# Substitutions in a minibinder against a flavodoxin-like domain-containing protein

The target was a flavodoxin-like domain-containing protein.

Target sequence: MRPTLLIVHHSATGGTQQIAEAAAAGARHGEEVDVIFRHAAESGPDDLIAADLFLFATPEMLAAMAGVMKDFFDRSYYPALDRIAGRPYALLVCAGSDGSNAVRQVERIAAGWRLKRVADPLIVCTEAQTPEAILAPKRIAPEDLARCGDLGRALAAGLSLGIF

Starting binder sequence: DDDDDDDDDENLKELLRVAEFMPNGDDDDKRIIIRTLRRFLNGEISKSELRRQLLRYSRSSNPFTKRIIKIIFEIL

Predicted complex (target, then binder):
Amino acid sequence: MRPTLLIVHHSATGGTQQIAEAAAAGARHGEEVDVIFRHAAESGPDDLIAADLFLFATPEMLAAMAGVMKDFFDRSYYPALDRIAGRPYALLVCAGSDGSNAVRQVERIAAGWRLKRVADPLIVCTEAQTPEAILAPKRIAPEDLARCGDLGRALAAGLSLGIF
Amino acid sequence: DDDDDDDDDENLKELLRVAEFMPNGDDDDKRIIIRTLRRFLNGEISKSELRRQLLRYSRSSNPFTKRIIKIIFEIL
Repeated sequence: MRPTLLIVHHSATGGTQQIAEAAAAGARHGEEVDVIFRHAAESGPDDLIAADLFLFATPEMLAAMAGVMKDFFDRSYYPALDRIAGRPYALLVCAGSDGSNAVRQVERIAAGWRLKRVADPLIVCTEAQTPEAILAPKRIAPEDLARCGDLGRALAAGLSLGIF
Repeated sequence: DDDDDDDDDENLKELLRVAEFMPNGDDDDKRIIIRTLRRFLNGEISKSELRRQLLRYSRSSNPFTKRIIKIIFEIL
């Protein structure tokens, strides 16, 4: 039976969608794992309890994770508490110029669940700094998409090889 | 065992991908392990030499390093 990677994602302007899709494609490449790709509003604690590895993908919005991703954590935290301890996770963030505070917020929640971080957070910066650029649809550079795909492939390999 | 098959080499390539993304507190050990495994996969060193060079890391205080080395030795 193949292990399961759950990707929980939210995107406002398309950037996080693109990088999460790249990670999903990378993870599926070798067919070693099943990838469950779920929007945060459609996901909850049962998805976490059922999966072997988590990838959380959020934009940084107003120096924080997206509200839709926070809602997923608020709904999932206590029902999953003590049922997912020790499970591996990684984090993708799409940001204008920073992303570090969204990372810190997710890591604090993951620490409360006693999850094991198995990769450094991957932050993709779009360099959007004006309101117009921040609100515009995003197009992620091919090299950044390749990095996210490589992360997904590494997560699948680590899970299937028993590293995590 | 020097009679590797393609599956063992492919698993080591995937392990290399994992090592490149794994967090660790000692970047020197990670860098050396990655470089040594690349040399093996490139045919620059033998399976026995790979084992000899990585043996010291089997008792690393870093749990990710220990696990990577354990898996490498299980593949070999």

All structures and outcomes here are computed predictions, and none has been tested in the lab.

## Trial 1: F21S

F21S was predicted to weaken binding sharply relative to the starting design, the first reference. Phe21, in the binder's first helix, had rested against the target's Asp150, Leu151 and Ala154 and formed a backbone hydrogen bond with Asp120. With serine there was no reliable bound pose, suggesting that the large ring was an anchor.

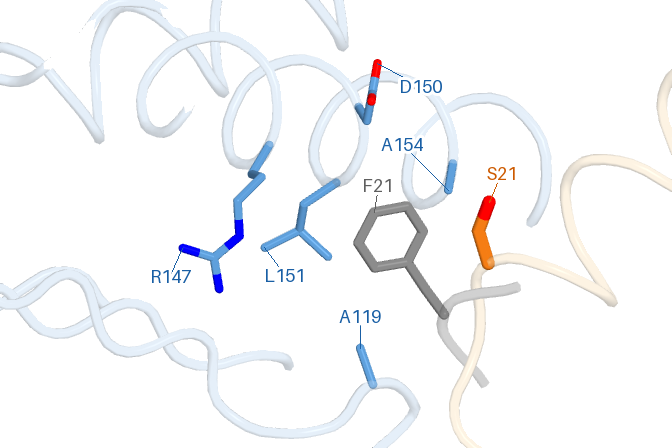
F21S near target Asp150, Leu151 and Ala154, with the old side chain in gray, the new one in orange and target residues in blue. Throughout, dashed lines are the polar contacts of just the one model drawn; only those that persist from model to model count as bonds in the text.

## Trial 2: R67Q

R67Q left predicted binding about the same, and the reference stood. In the binder's fourth helix, Arg67 had hydrogen-bonded to the backbone of target Ile163, close to the like-charged Lys116. Glutamine removed that charge, bonded to the Gly162 backbone instead and still lay against Ile163, apparently an even trade.

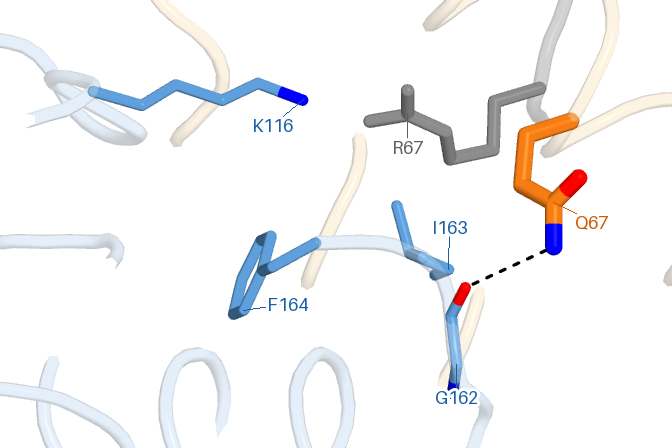
R67Q with target Lys116, Gly162 and Ile163.

## Trial 3: F21N

F21N came out behind in the prediction and was dropped. Of the ring's target partners, asparagine kept only Ala154, and the backbone bond to Asp120 disappeared. Binder Pro23 gained a contact with target Arg117, but a small polar amide was probably a poor cover for the surface around Leu151.

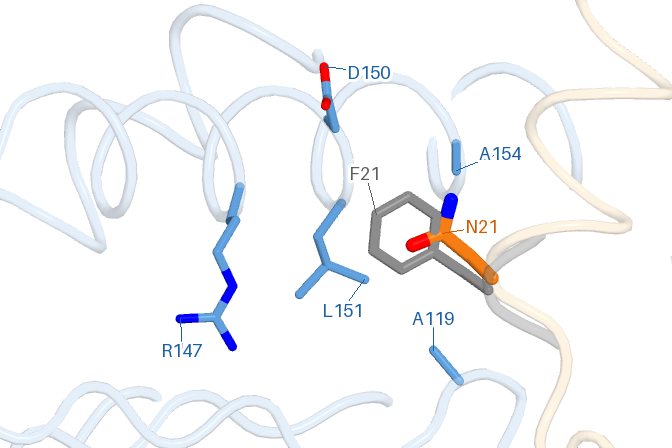
F21N with target Asp150, Leu151 and Ala154.

## Trial 4: E14Y

With E14Y, the modelled interaction got weaker. Glu14, in the binder's first helix, had formed a salt bridge with target Arg153 while sitting near the like-charged Glu32. Tyrosine kept only the contact with Ala157, and binder Val18 lost touch with target Gly158. Giving up the salt bridge may have cost more than relieving the repulsion saved.

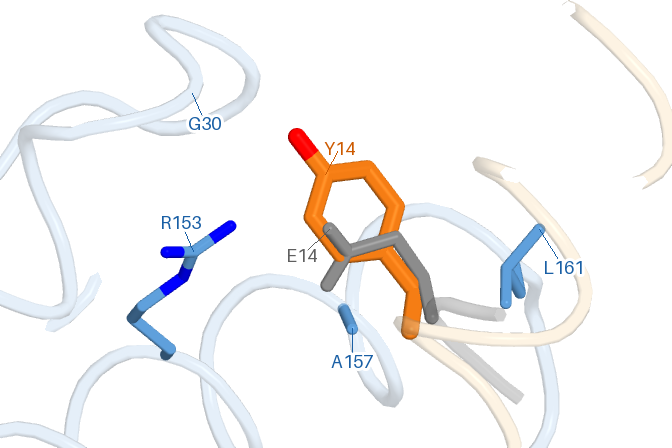
E14Y with target Arg153, Ala157 and Leu161.

## Trial 5: E14D and R17I

Together, E14D and R17I were predicted to strengthen binding, and this design became the reference. Aspartate preserved the salt bridge to target Arg153. One helical turn along, binder Arg17 had placed a positive charge beside that same arginine, whereas isoleucine packed against it without the repulsion and also reached Ala154.

That is a plausible source of the gain, though neither substitution was tested alone. The advance came despite binder Val18 losing target Gly158 and Phe164.

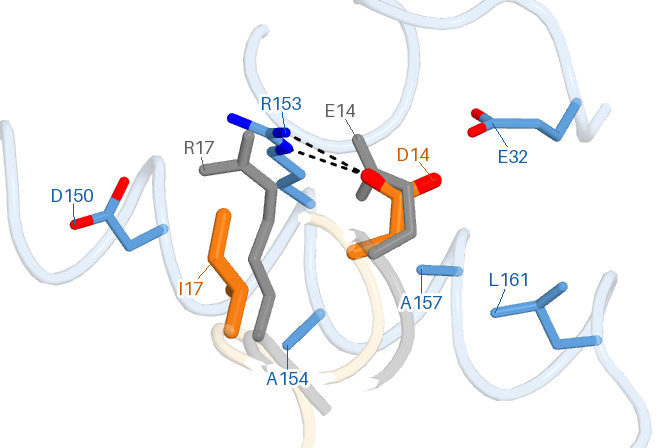
E14D and R17I with target Glu32, Arg153, Ala154 and Ala157.

## Trial 6: P23Y and R67N

The pairing of P23Y and R67N fell behind the reference in the prediction. Pro23, in the loop after the binder's first helix, had sat against target Val118 and Ala119, but tyrosine found no stable partner. Asn67 only grazed target Gly162 and Ile163, where arginine had bonded to the Gly162 backbone. Binder Met22 gained contacts, while Phe21 lost its backbone bond and Phe64 left target Lys116 and Val118. The cost could not be divided between the substitutions.

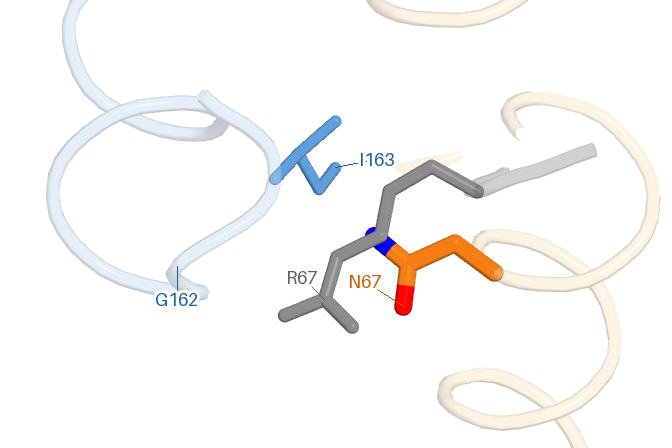
R67N with target Gly162 and Ile163.

## Trial 7: M22I

M22I made the modelled interaction stronger and was carried forward. This binder loop residue hardly met the target: methionine brushed Val118 and Asp120, isoleucine only Asp120. The gains lay elsewhere, as binder Asn24 hydrogen-bonded to target Arg117 and binder Phe64 reached target Phe164. A branched, less flexible side chain may have helped position the loop.

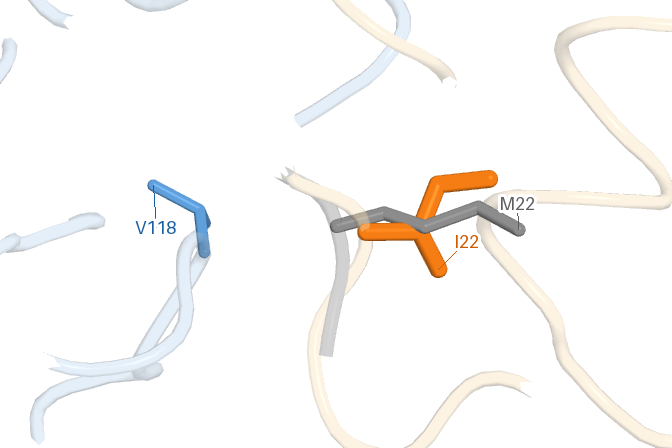
M22I beside target Val118.

## Trial 8: P23Y

On its own, P23Y was predicted to weaken binding greatly. Proline had fitted against target Arg117, Val118 and Ala119, while tyrosine held no lasting contact. Binder Ile22 picked up new partners, but Asn24 lost its bond to target Arg117 and Phe64 lost Lys116 and Val118. Proline restricts the backbone, so replacing it probably disturbed the loop's fit.

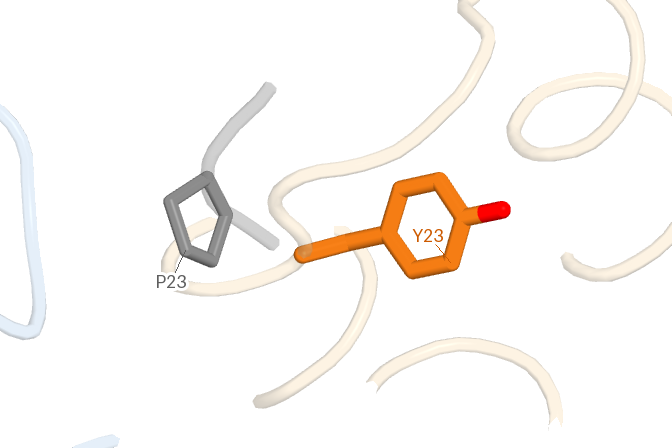
P23Y, with the old binder laid onto the new pose and no target residue close enough to draw.

## Trial 9: F21M

F21M came out far behind in the prediction. Methionine touched the same target residues as phenylalanine, Asp150, Leu151 and Ala154, yet the binder's Pro23, Asn24 and Phe64 each lost a contact along target residues Lys116 to Val118. Being hydrophobic was evidently not enough, and the ring's rigid, flat shape may have helped seat the rest of the binder.

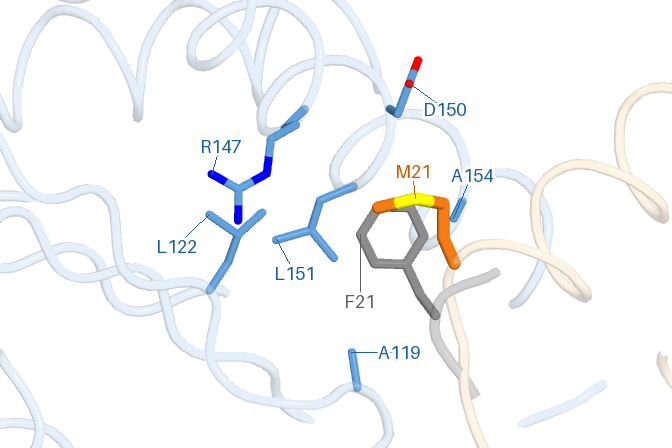
F21M with target Asp150, Leu151 and Ala154.

## Trial 10: D14W and P23V

Combining D14W with P23V weakened the modelled interaction severely. Binder Asp14 had lain against target Ala157, and Pro23 against Arg117 through Ala119. The variant could not be placed on the target with confidence, so there were no new contacts to read. Either the bulky tryptophan or the loss of proline could have been responsible.

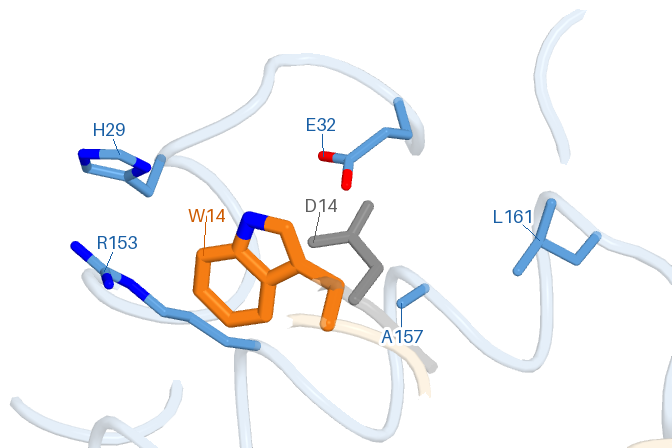
D14W with target Glu32, Arg153 and Ala157.

## Trial 11: P23H

P23H brought a large drop in predicted binding. Histidine made a backbone hydrogen bond with target Val118, but gave up proline's packing along Arg117 to Ala119. Binder Val18 and Ile22 gained contacts, while Leu15, Asn24 and Phe64 lost theirs with target Leu161, Arg117 and Lys116, respectively. One new hydrogen bond apparently could not replace proline's fit.

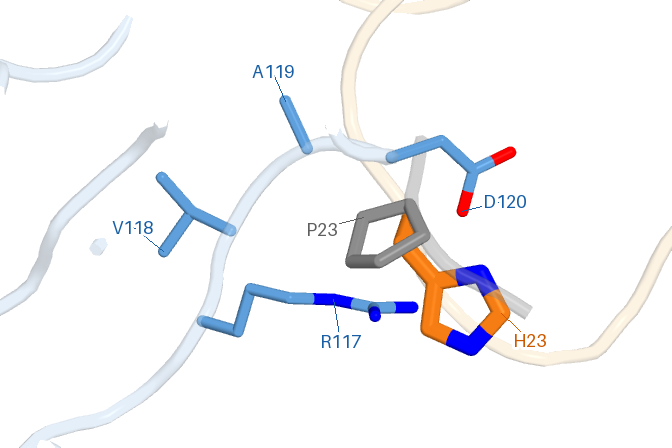
P23H with target Arg117, Val118, Ala119 and Asp120.

## Trial 12: V18L and I68Y

V18L with I68Y finished about level in the prediction, so neither was kept. In the binder's first helix, Leu18 traded valine's contact with target Ala157 for Phe164, retaining Ala154 and Ile163. In the fourth, Tyr68 merely skimmed Ile163, which isoleucine had packed against. Binder Lys30 gained a salt bridge to target Asp120, while Ile17 and Phe64 each lost a contact. Gains and losses may have cancelled.

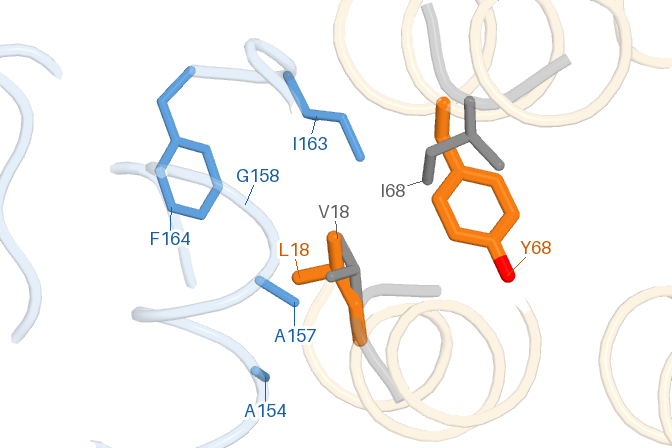
V18L and I68Y with target Ala154, Ala157, Ile163 and Phe164.

## Trial 13: D14N and I17K

The modelled interaction got much weaker with D14N and I17K. Asn14 still touched target Ala157 but carried no negative charge. Lys17 lost isoleucine's contact with Ala154 and put a positive charge back beside target Arg153. Binder Asn24 and Phe64 also lost contacts. Both substitutions made the binder more positive near that arginine, a likely penalty, though their shares could not be separated.

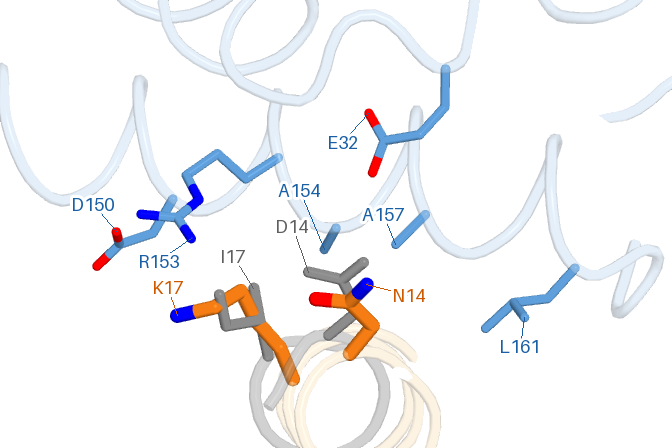
D14N and I17K with target Glu32, Arg153, Ala154 and Ala157.

## Trial 14: I17V

I17V came out ahead in the prediction and became the reference. Valine kept isoleucine's contacts with target Arg153 and Ala154 and added Asp150. It is just as uncharged and one carbon smaller, so it may have sat more snugly against the target's helix.

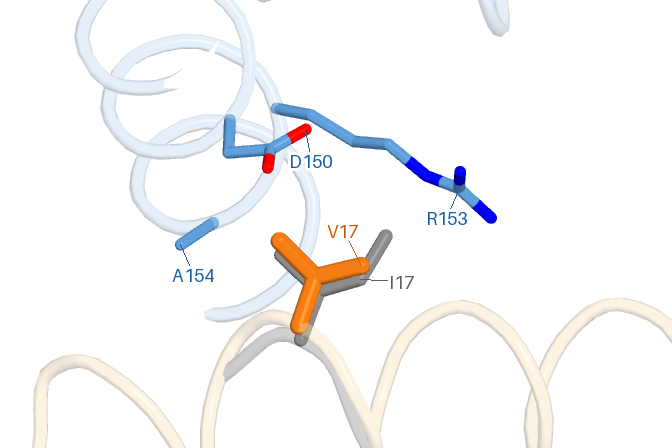
I17V with target Asp150, Arg153 and Ala154.

## Trial 15: P23Y

Tried on the new reference, P23Y was again predicted to weaken binding substantially. Tyrosine did not take over proline's contacts with target Val118 and Ala119, and binder Asn24 lost its hydrogen bonds to both Arg117 and Asp120. Binder Val18 also left target Ile163. New contacts from binder Glu10 and Ile22 did not appear to compensate.

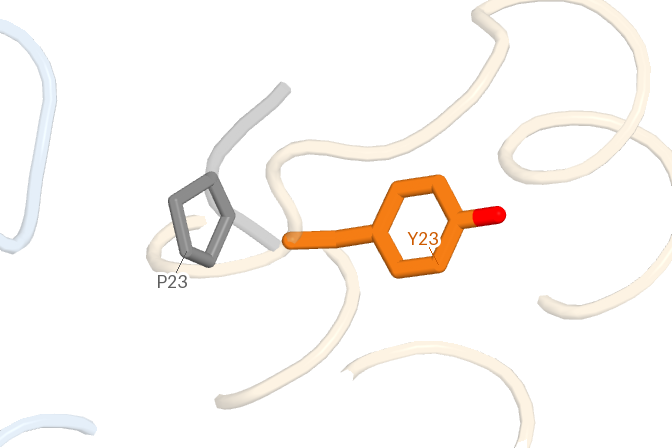
P23Y, with the previous binder overlaid on the new pose and no target residue near enough to show.

## Trial 16: I69V

I69V weakened predicted binding and was set aside. Neither isoleucine nor valine at this position in the binder's fourth helix touched the target consistently, so the contacts did not explain the result.

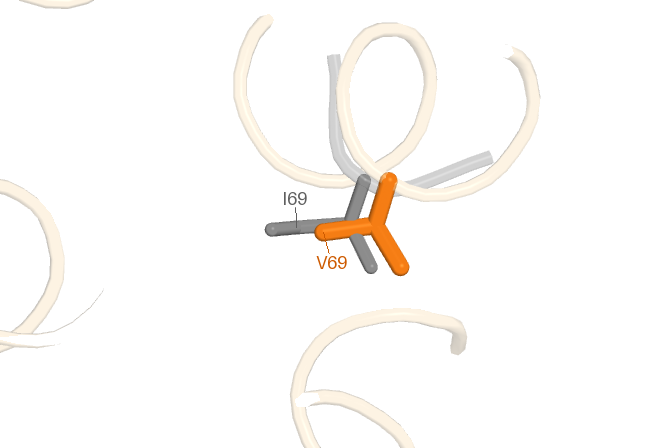
I69V, with no target residue close enough to draw.

## Trial 17: R67Y

R67Y put the design far behind in the prediction, with no dependable bound pose. Binder Arg67 had bonded to the backbone of target Gly162 and lain along Ile163. Since glutamine had managed both earlier, the site probably suited a long, flexible hydrogen-bond donor better than a stiff ring.

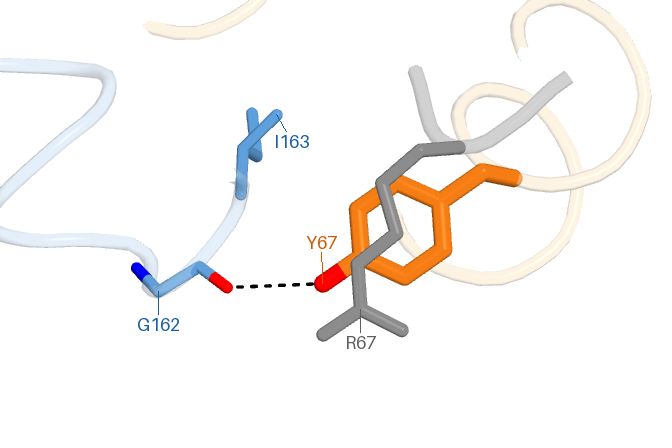
R67Y with target Gly162 and Ile163.

## Trial 18: V18I and F21N

V18I and F21N together made the modelled interaction much weaker. Ile18 kept valine's target partners and added Gly158, but Asn21 lost Leu151. Binder Pro23 left target Val118, and Asn24 lost both hydrogen bonds. F21N had already lowered predicted binding alone, making it the likelier cause, although V18I was never isolated.

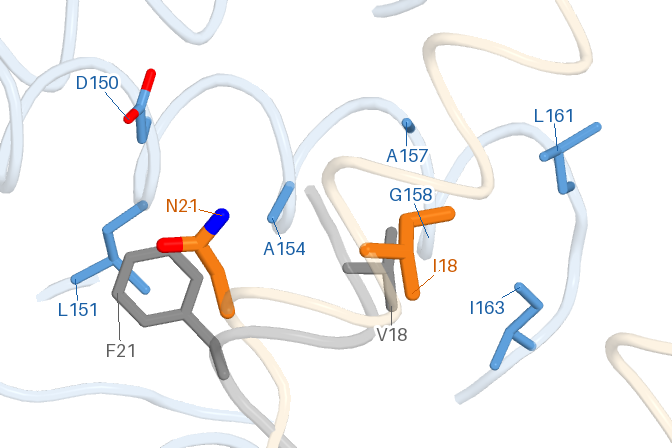
V18I and F21N with target Asp150, Leu151, Ala154, Gly158 and Ile163.

## Trial 19: F21V

F21V was predicted to weaken binding by a wide margin. Valine still touched target Leu151 and Ala154 but no longer reached Asp150. Binder Ile22 and Phe64 gained contacts, while Pro23 lost target Val118 and Asn24 again lost its hydrogen bonds. A small hydrophobic residue seemed unable to fill the ring's place.

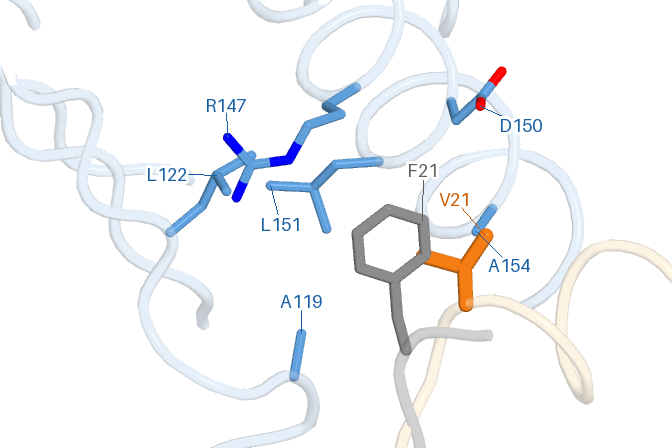
F21V with target Asp150, Leu151 and Ala154.

## The final design and what the target wants

The best design was the reference from trial 14, carrying E14D, R17V and M22I. It came out far ahead of the start in the prediction, with a confidently modelled interface.

Final binder sequence: DDDDDDDDDENLKDLLVVAEFIPNGDDDDKRIIIRTLRRFLNGEISKSELRRQLLRYSRSSNPFTKRIIKIIFEIL

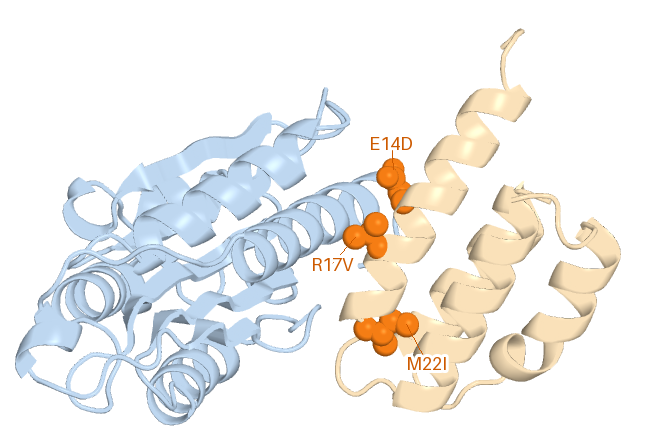
The final complex, with the target in pale blue, the binder in pale orange and the side chains that differ from the start as orange spheres.

Along the target's helix, the predictions favored phenylalanine at binder position 21, covering Asp150, Leu151 and Ala154. Near target Arg153, they favored an acidic residue at binder position 14 and a compact hydrophobic one at 17, with valine ahead of isoleucine.

In the binder's loop, they favored isoleucine at 22 and proline at 23, with Pro23 against target Val118 and Ala119 and Asn24 hydrogen-bonding to Arg117 and Asp120. The binder's hydrophobic Leu15, Val18, Phe64, Ile68 and Ile71 covered the target's end, around Leu161, Ile163 and Phe164, though few of these were varied. Binder position 67 suited a long, flexible donor to the target backbone, either arginine or glutamine.

The predictions argued against replacing binder Phe21 or Pro23, putting tyrosine at 14 or 67, adding positive charge near target Arg153, and trimming binder Ile69, even though it made no steady contact with the target.